The target is a UDP-glucose 4-epimerase from Burkholderiaceae, with this sequence: MFHAIGAPDVCIHLAWQAGFNHQDPAHIGNMMKHYRLIEKLIANGLKHLAVAGSMHEIGYHVGEVTDKTPANPLNPYGVAKNFLRQALTLLCEKNNVDFKWLRMYYIHGDDRINNSIFSKLLTAEAEGKETFPLNSGEMLYDFIEVSRLGVQIALASTQPDYHGVINCSSGEPVALRTMVERFIETNKLKIRPEYNKFPRRSYDSYAIWGNADIALALERKAGVRA

The starting design is an 83-residue minibinder: SEAEAAEAAAIRAQLRRYRRQAYEDAGRSDADSAENRMYIDMATGAIMMLKKQGAIVIISYTKEKGLPIDVELDGEKRHIQIL

Folding the sequences together gives this model.
């Protein structure tokens, strides 16, 4: 995105255009730019690389995601991420660069300004709506608060013991309705969910979460989790 | 803690200011996008953890160099760039 090509020892690559619009064709148009940037950093002496991945690389899947779970993406965002992971795996192996792929799941936090369901709830509340229609809300997702994710990113990117795909997540599947109801209570919203107003979309998993064993171990080693 | 929350808020504000300038210099108007805000939040959390580990964090912007987030850890043995 910006022109600074330095000579770092460690690169933590987080920036991605249109990451909340998974159908954007720009993901395909831009994926080589990310690859070429990393190539330049490696040529300048990069020794350690961590790159933000996404559960969208996996495609349809029910249950726990591990590093052995096949990647069958269903949108341009997932395709571009899957390409980048595979291409960088080979590039880093060839150049003896330590490579970590930080796969991320459902991130929440400053919800007033993102495209999450929580942001949509806040918008609907502000518009004076009394109810917010949802499906059953029983699907299980791996939610993580953005500051905790930042901690995991730092820990995973700077440690010498784990390589390859690292799920940066809570590892705890939670029902969407549980998270929605919790958000409403915490933020003292008047809007109420109206469940079963539409069916689950055919491409929505009933449950998907990351195996977070590595991320949790890193948190414990650093003393940031009780 | 309140002190950690205040420091995180200051880092987030600094990143927001510099990234807004970077977007303007590039002729872009989407500095307030959800994507840029998520980036800033993730980067802030990572920076806070690196600082707890003793890192010196330098956030700067020039039109020529862009917006590197340069981190020195272990007395300059590890130069980390967050993109």
């Amino acid at each position: 995105m910006f022109h600074a090509i330095g000579a770092p020892d460690v690169c933590i690559h987080l920036a991605w255009q249109a990451g909340f619009n998974h159908q954007d064709p720009a993901h395909i148009g831009n994926m080589m730019k990310h690859y070429r940037l990393i190539e330049k950093l490696i040529a300048n002496g990069l020794k350690h690389l961590a790159v933000a991945g996404s559960m969208h690389e996996i495609g349809y899947h029910v249950g726990e995601v591990t590093d052995k779970t096949p990647a069958n993406p269903l949108n341009p965002y997932g395709v571009a991420k899957n390409f980048l992971r595979q291409a960088l795996t080979l590039l880093c192996e060839k150049n003896n660069v330590d490579f970590k792929w930080l796969r991320m799941y459902y991130i929440h936090g400053d919800d007033r300004i993102n495209n999450s369901i929580f942001s949509k709830l806040l918008t609907a509340e502000a518009e004076g709506k009394e109810t917010f229609p949802l499906n059953s809300g029983e699907m299980l997702y791996d939610f993580i608060e953005v500051s905790r994710l930042g901690v995991q990113i730092a820990l995973a990117s700077t440690q010498p013991d784990y390589h390859g795909v690292i799920n940066c997540s809570s590892g705890e599947p939670v029902a969407l309705r549980t998270m929605v109801e919790r958000f409403i209570e915490t933020n003292k919203l008047k809007i109420r969910p109206e469940y079963n107003k539409f069916p689950r979309r055919s491409y929505d998993s009933y449950a998907i979460w990351g195996n977070a064993d590595i991320a949790l171990a890193l948190e414990r080693k650093a003393g940031v989790r009780a | 803690s309140e002190a950690e929350a205040a420091e995180a808020a200051a880092i987030r504000a600094q990143l927001r200011r510099y990234r807004r300038q970077a977007y303007e210099d590039a002729g872009r108007s989407d500095a307030d996008s959800a994507e840029n805000r998520m980036y800033i939040d993730m980067a802030t959390g990572a920076i806070m953890m690196l600082k707890k580990q003793g890192a010196i964090v330098i956030i700067s912007y020039t039109k020529e160099k862009g917006l590197p987030i340069d981190v020195e850890l272990d007395g300059e043995k590890r130069h980390i760039q967050i993109l």

The binder's second helix lies across a largely nonpolar target surface that includes F20, I107 and the helical stretch from V146 to L155. Its third strand pairs, backbone to backbone, with the target strand around V10 and I12.

All structures and effects here are computed by modelling the interface, not measured. Each design makes swaps in the binder's parent sequence, meaning the best so far, and replaces it only if predicted to bind better.

Problem. Binder P68, in the second strand, has no steady target contact. If P68->R were built, would it be expected to outbind the parent sequence?

Solution. Most likely, yes, and it becomes the parent sequence. The arginine only grazes target G6, but binder I58 and E72 now pack against target F2, while binder M42 leaves target L14. Proline lacks a backbone NH, so removing it may let the strand settle better.

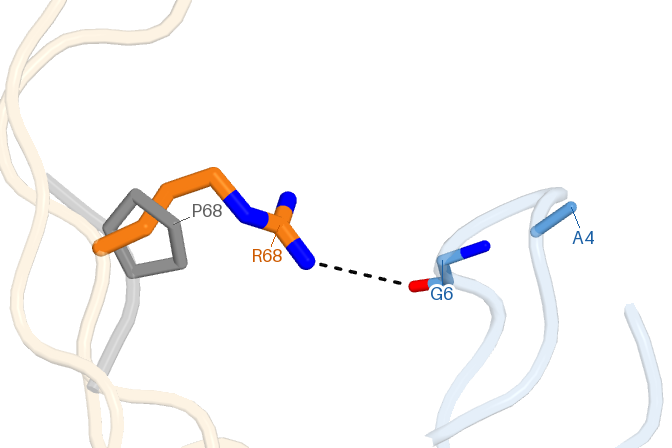
P68->R near target A4 and G6, with the old side chain gray, the new one orange and target residues blue. The close-ups each come from a single predicted structure, whose polar contacts are dashed; the description keeps to bonds found in a majority of the models.

Problem. Binder loop residue R28 brushes target Q17. In the second helix, A43 brushes target L14 and A46 rests on target G150. R28->Q/A43->I/A46->P: keep or toss?

Solution. Toss; predicted binding worsens. Q28 has no steady contact, I43 packs on target L14, and P46 meets target G150, V151 and A154. However, binder M38 loses target V146, and binder M42 loses target M104 and I153. A proline distorting the helix is a plausible cause, though no swap is isolated.

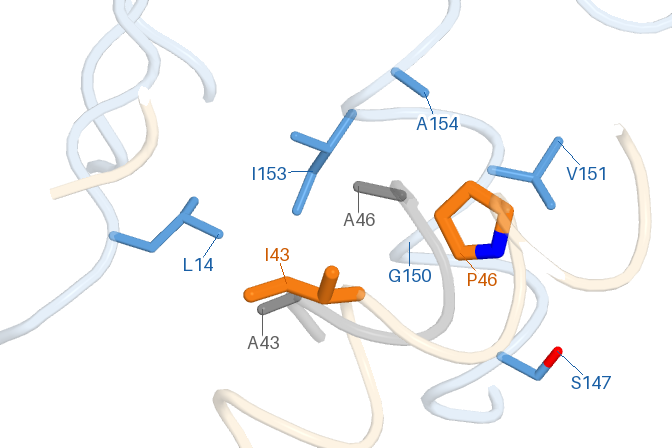
A46->P and A43->I with target L14, G150, V151 and A154.

Problem. Binder Q81, in the third strand, packs on target P8 and pairs with the backbone of target V10 and I12. Does Q81->N hold the target more tightly?

Solution. Seemingly not; its modelled grip loosens. N81 pairs further along, with target I12, L14 and A15, and hydrogen-bonds to target H13. Binder I58 and E72 leave target F2, and binder R78 loses its bond to target T158. Those losses may outweigh the new pairing.

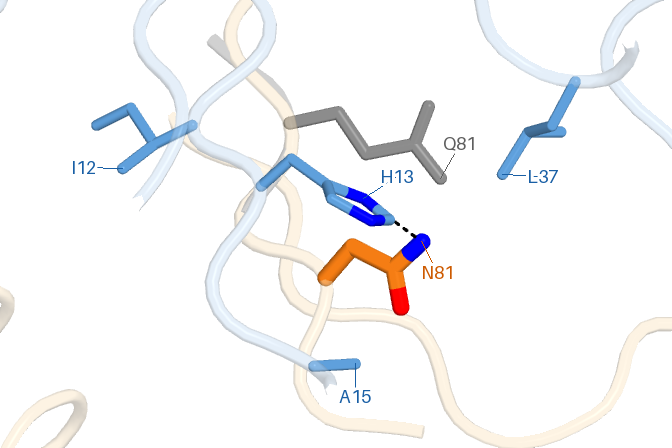
Q81->N with target I12, H13, A15 and L37, the old binder overlaid on the new pose.

Problem. Binder E72, in the second strand, leans on target F2. Is E72->A an upgrade or a downgrade?

Solution. Neither; the prediction is a sideways move. Alanine still reaches target F2, suggesting that this contact does not need the carboxylate.

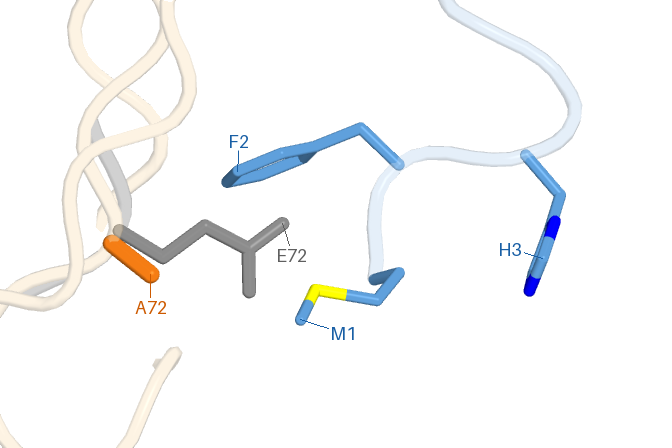
E72->A beside target M1, F2 and H3.

Problem. E72->K reverses the charge of that same neighbor of target F2. Would this variant, if ordered, be expected to bind better or worse?

Solution. About the same, by prediction. K72 has no steady contact, and binder I58 also leaves target F2, so that packing appears dispensable.

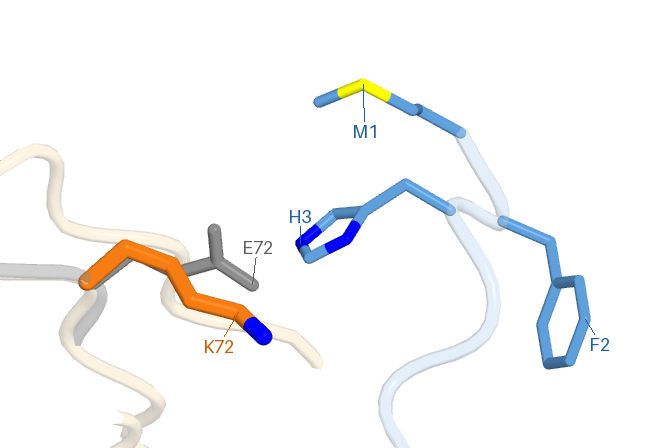
E72->K beside target M1, F2 and H3.

Problem. Binder E72 touches target F2, and R78 in the third strand bonds to the backbone of target T158. The terminal L83 packs on target C11, H13 and L37 and pairs with target I12, L14 and A15. Is E72->R/R78->I/L83->M an improvement?

Solution. Yes, a predicted improvement, and the new parent sequence. The pose shifts: I78 packs on target V10 and I12, M83 only brushes target F2 and A15, and R72 has no steady contact. Binder Q81 takes over the pairing with target I12, L14 and A15, and binder Y39 gains a bond to the backbone of target W16. Isoleucine suits both a strand and these nonpolar neighbors, but the credit cannot be divided among the swaps.

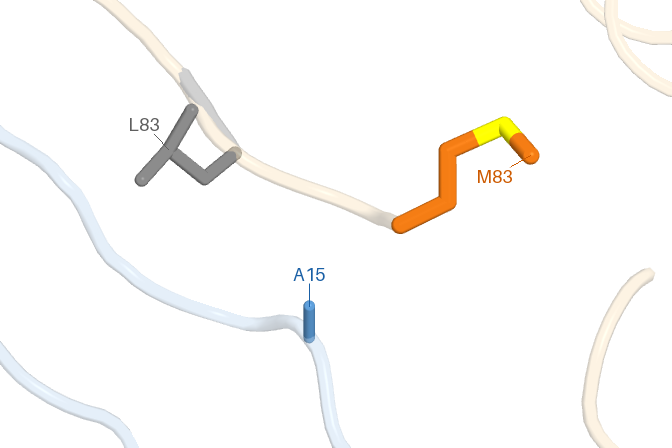
L83->M near target A15, the old binder overlaid on the new pose.

Problem. Binder L50, in the second helix, packs on target A154. Would L50->V be expected to outbind the parent sequence?

Solution. Probably not; it is predicted to fall far short, and the model cannot place it confidently. Valine is shorter and less comfortable in a helix, so leucine's particular shape may matter, though there are no reliable contacts to confirm this.

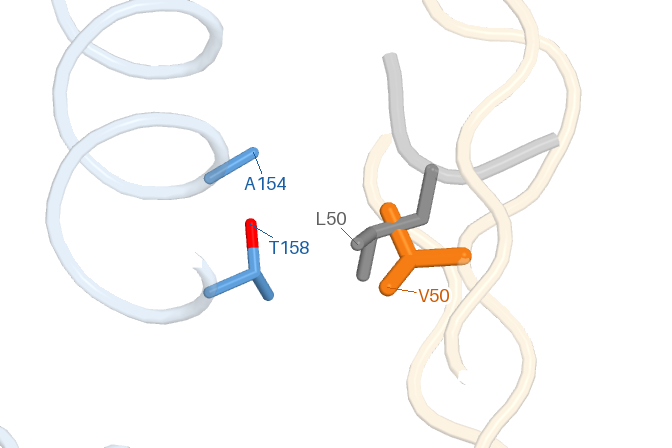
L50->V with target A154 and T158.

Problem. Binder E76, in the third strand, lightly touches target D9, V10 and H48. E76->I: keep or toss?

Solution. Either; predicted binding is unaffected, so the parent sequence stays. Isoleucine packs on target D9 and removes a negative charge beside it, but this position seems peripheral.

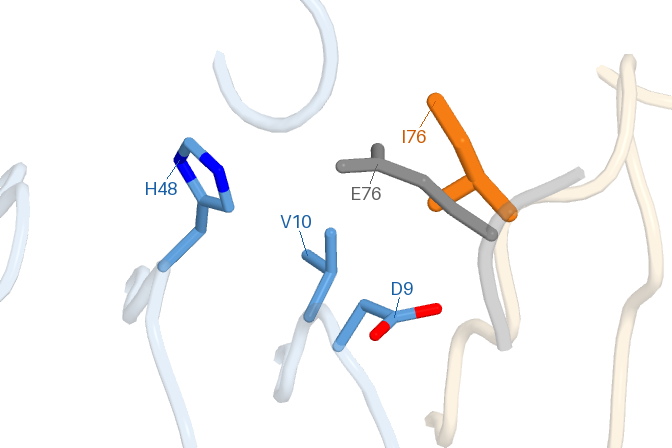
E76->I with target D9, V10 and H48.

Problem. Binder M49, in the second helix, lies against target V151, A154, L155 and V224. Does M49->Q hold on more tightly?

Solution. Seemingly not; its modelled grip stays similar. Glutamine loses target V224 but keeps the others, and binder Q53 gains a hydrogen bond to target T158. Similar length may let glutamine stand in for methionine.

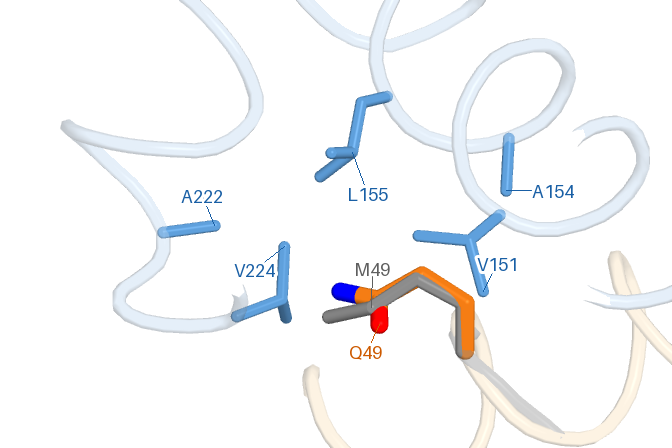
M49->Q with target V151, A154, L155 and V224.

Problem. Binder helix residues R37 and D41 pack on target I113 and V146, respectively. Strand residue K77 bonds to the backbone of target A7, D9 and V10 and packs on D9. Is R37->K/D41->N/K77->R an upgrade or a downgrade?

Solution. Neither, as modelled. Those contacts persist, N41 adds a hydrogen bond to target D110, and R77 adds a salt bridge to target D9. Such polar pairs may gain little because water competes for them.

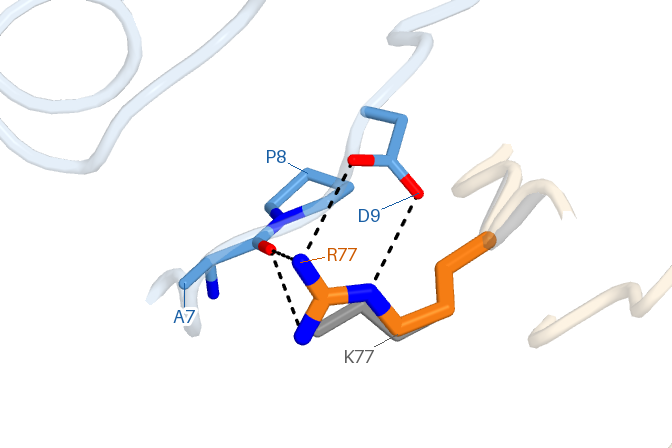
K77->R with target A7, P8 and D9.

Problem. Binder loop residue K63 grazes target H3, and E76 grazes target D9, V10 and H48. In the third strand, H79 packs on target P8 and pairs with target V10 and I12. Should K63->T/E76->N/H79->M bind better or worse?

Solution. Worse; predicted binding drops sharply, and the pose shifts. T63 and N76 have no steady contacts, while M79 keeps the pairing but packs on target C11 instead of P8. Binder R68 loses its bonds to the backbone of target A4 and I5, and binder K77 its bond to target A7. Losing hold of this target loop may explain the drop, but no single swap can be blamed.

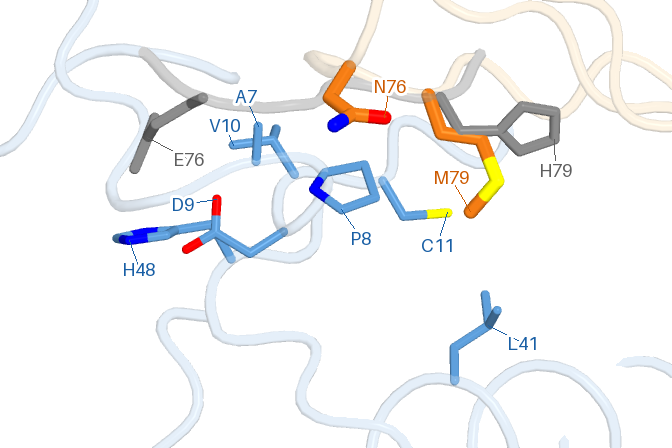
H79->M and E76->N with target P8, D9, V10, C11 and H48.

Problem. Binder helix residue E35 bonds to the backbone of target A18 and G19 and packs on target F20. Binder R37 rests on target I113, and E76 skims target D9, V10 and H48. Does E35->D/R37->K/E76->Q improve binding?

Solution. No; it is computed to be neither better nor worse. D35 keeps those bonds and adds the backbone of target F20, K37 turns to target D111, and Q76 still skims the same residues. Either acid seems able to engage this loop.

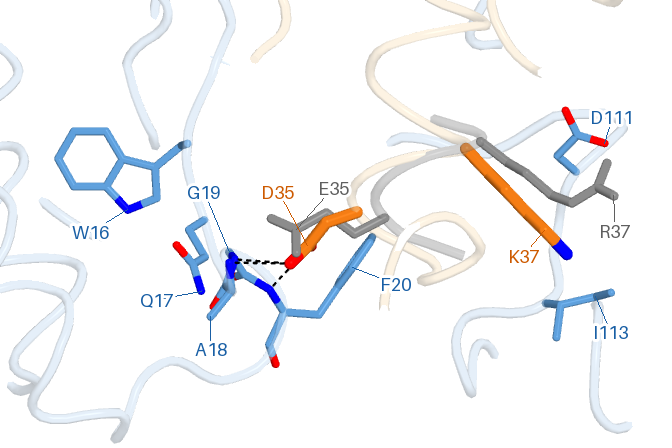
E35->D and R37->K with target A18, G19, F20, D111 and I113.

Problem. Binder K77 bonds to the backbone of target A7 and pairs with target D9 and V10. Would K77->H be expected to outbind the parent sequence?

Solution. Probably not; they are predicted to be even. Histidine gives up target A7 and packs on target P8, but retains the backbone pairing, which is probably what counts here.

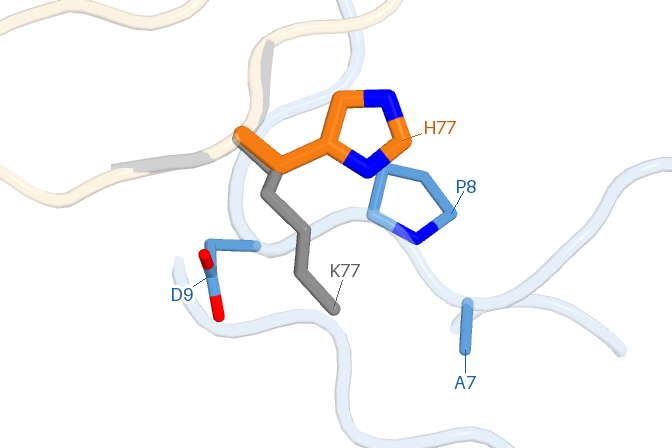
K77->H with target A7, P8 and D9.

Problem. Binder Q81 now pairs with target I12, L14 and A15 and packs on target H13. Q81->A: keep or toss?

Solution. Either; modelled binding holds level, and the parent sequence stays. Alanine preserves all these contacts, although binder R68 loses its bond to target A4. In this pose, position 81 appears to work mainly through its backbone.

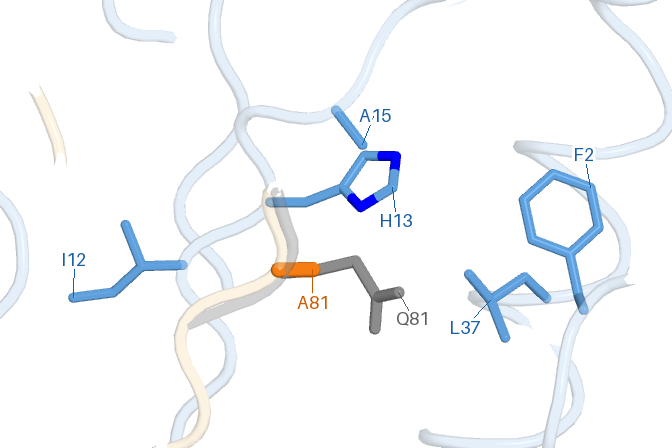
Q81->A with target I12, H13 and A15.

Problem. Q81->W puts a large aromatic group where the glutamine meets target H13. Does it hold on more tightly?

Solution. Seemingly not; the predicted grip is similar. Tryptophan keeps the pairing and extends its packing to target A15 and L37. There appears to be room for bulk but little reward. Asparagine's poorer result arose in an earlier parent sequence, with a different strand alignment.

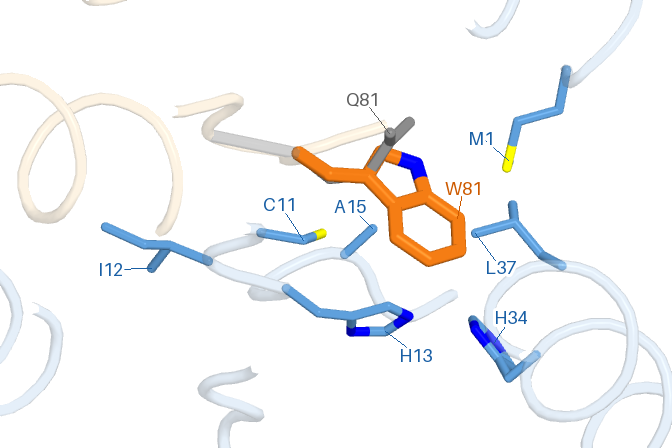
Q81->W with target I12, H13, A15 and L37.

Problem. The binder's last residue, M83, has only glancing contact with target F2 and A15. Is M83->N an upgrade or a downgrade?

Solution. Neither; the model sees a sideways move. Asparagine touches the same residues just as lightly, suggesting that the terminus contributes little in this pose.

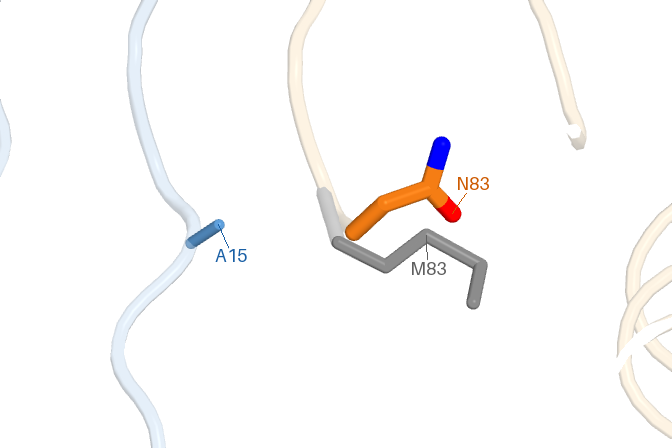
M83->N near target A15.

Problem. Binder R37, in the second helix, rests on target I113. Would R37->A, if ordered, be expected to bind better or worse?

Solution. About the same, by prediction. Alanine still meets target I113, so neither arginine's length nor its charge seems necessary.

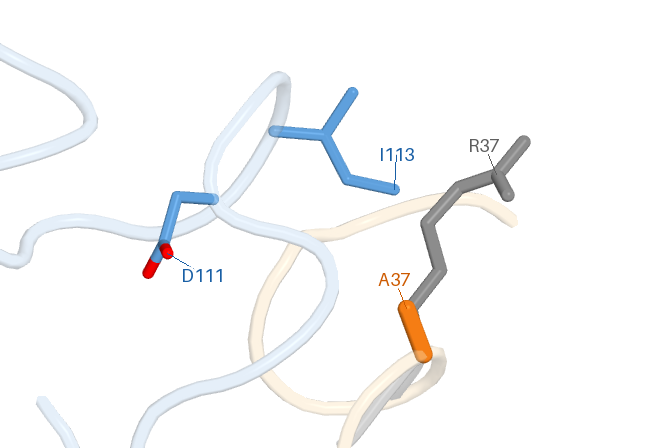
R37->A with target D111 and I113.

Problem. Binder L50 in the helix packs on target A154, I78 in the strand on target V10 and I12, and I82 just beyond it on target L14. Is L50->F/I78->L/I82->V an improvement?

Solution. No, a large predicted regression, with no trustworthy pose from which to read contacts. Every swap stays hydrophobic, so shape probably matters. The earlier L50->V result makes position 50 a suspect, but the other swaps may contribute.

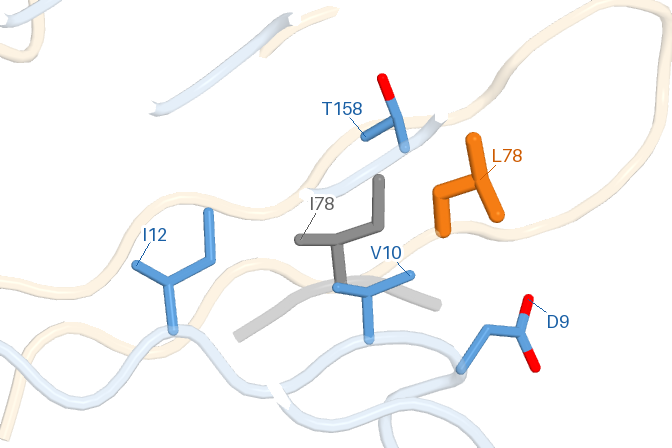
I78->L with target D9, V10, I12 and T158.

The best design carries P68->R/E72->R/R78->I/L83->M. It has a confidently modelled interface and is predicted to bind far better than the start: SEAEAAEAAAIRAQLRRYRRQAYEDAGRSDADSAENRMYIDMATGAIMMLKKQGAIVIISYTKEKGLRIDVRLDGEKIHIQIM

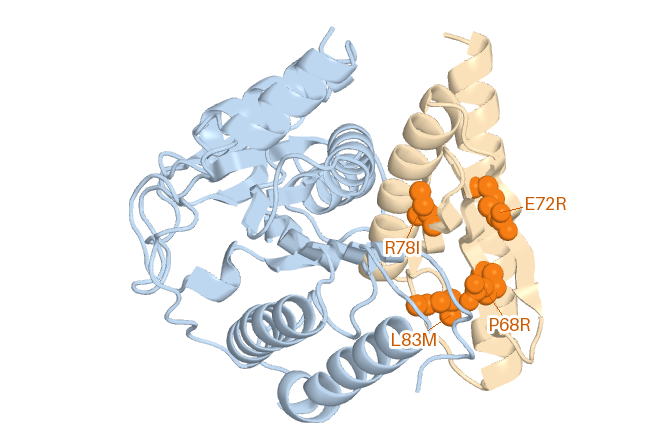
The final complex, with the target pale blue, the binder pale orange and the side chains that differ from the start as orange spheres.

The predictions favor a binder that combines a hydrophobic helix face with a paired strand. On the helix, binder M38 covers target F20 and I107, M42 covers target M104, V146, L149 and I153, a small A46 sits over target G150, and L50 meets target A154. Position 49 accepts methionine or glutamine. An acid at binder position 35 and tyrosine at 39 bond to the backbone of the target's W16 to G19 loop.

Along the strand, the favored design pairs binder residues 77, 79 and 81 with the target backbone between D9 and A15, and sets I78, I80 and I82 against target V10, I12 and L14. Binder R68 and H79 engage the preceding target loop. Binder positions 37, 72, 76, 77 and 83 tolerate varied side chains, as does 81 in the final pose.

The predictions argue most clearly against shortening L50 to valine. They also disfavor proline at 68, asparagine at 81 in the earlier pose and, less certainly because the swaps came in groups, proline within the helix, replacing H79 and reshaping the hydrophobic residues at 50, 78 and 82 together.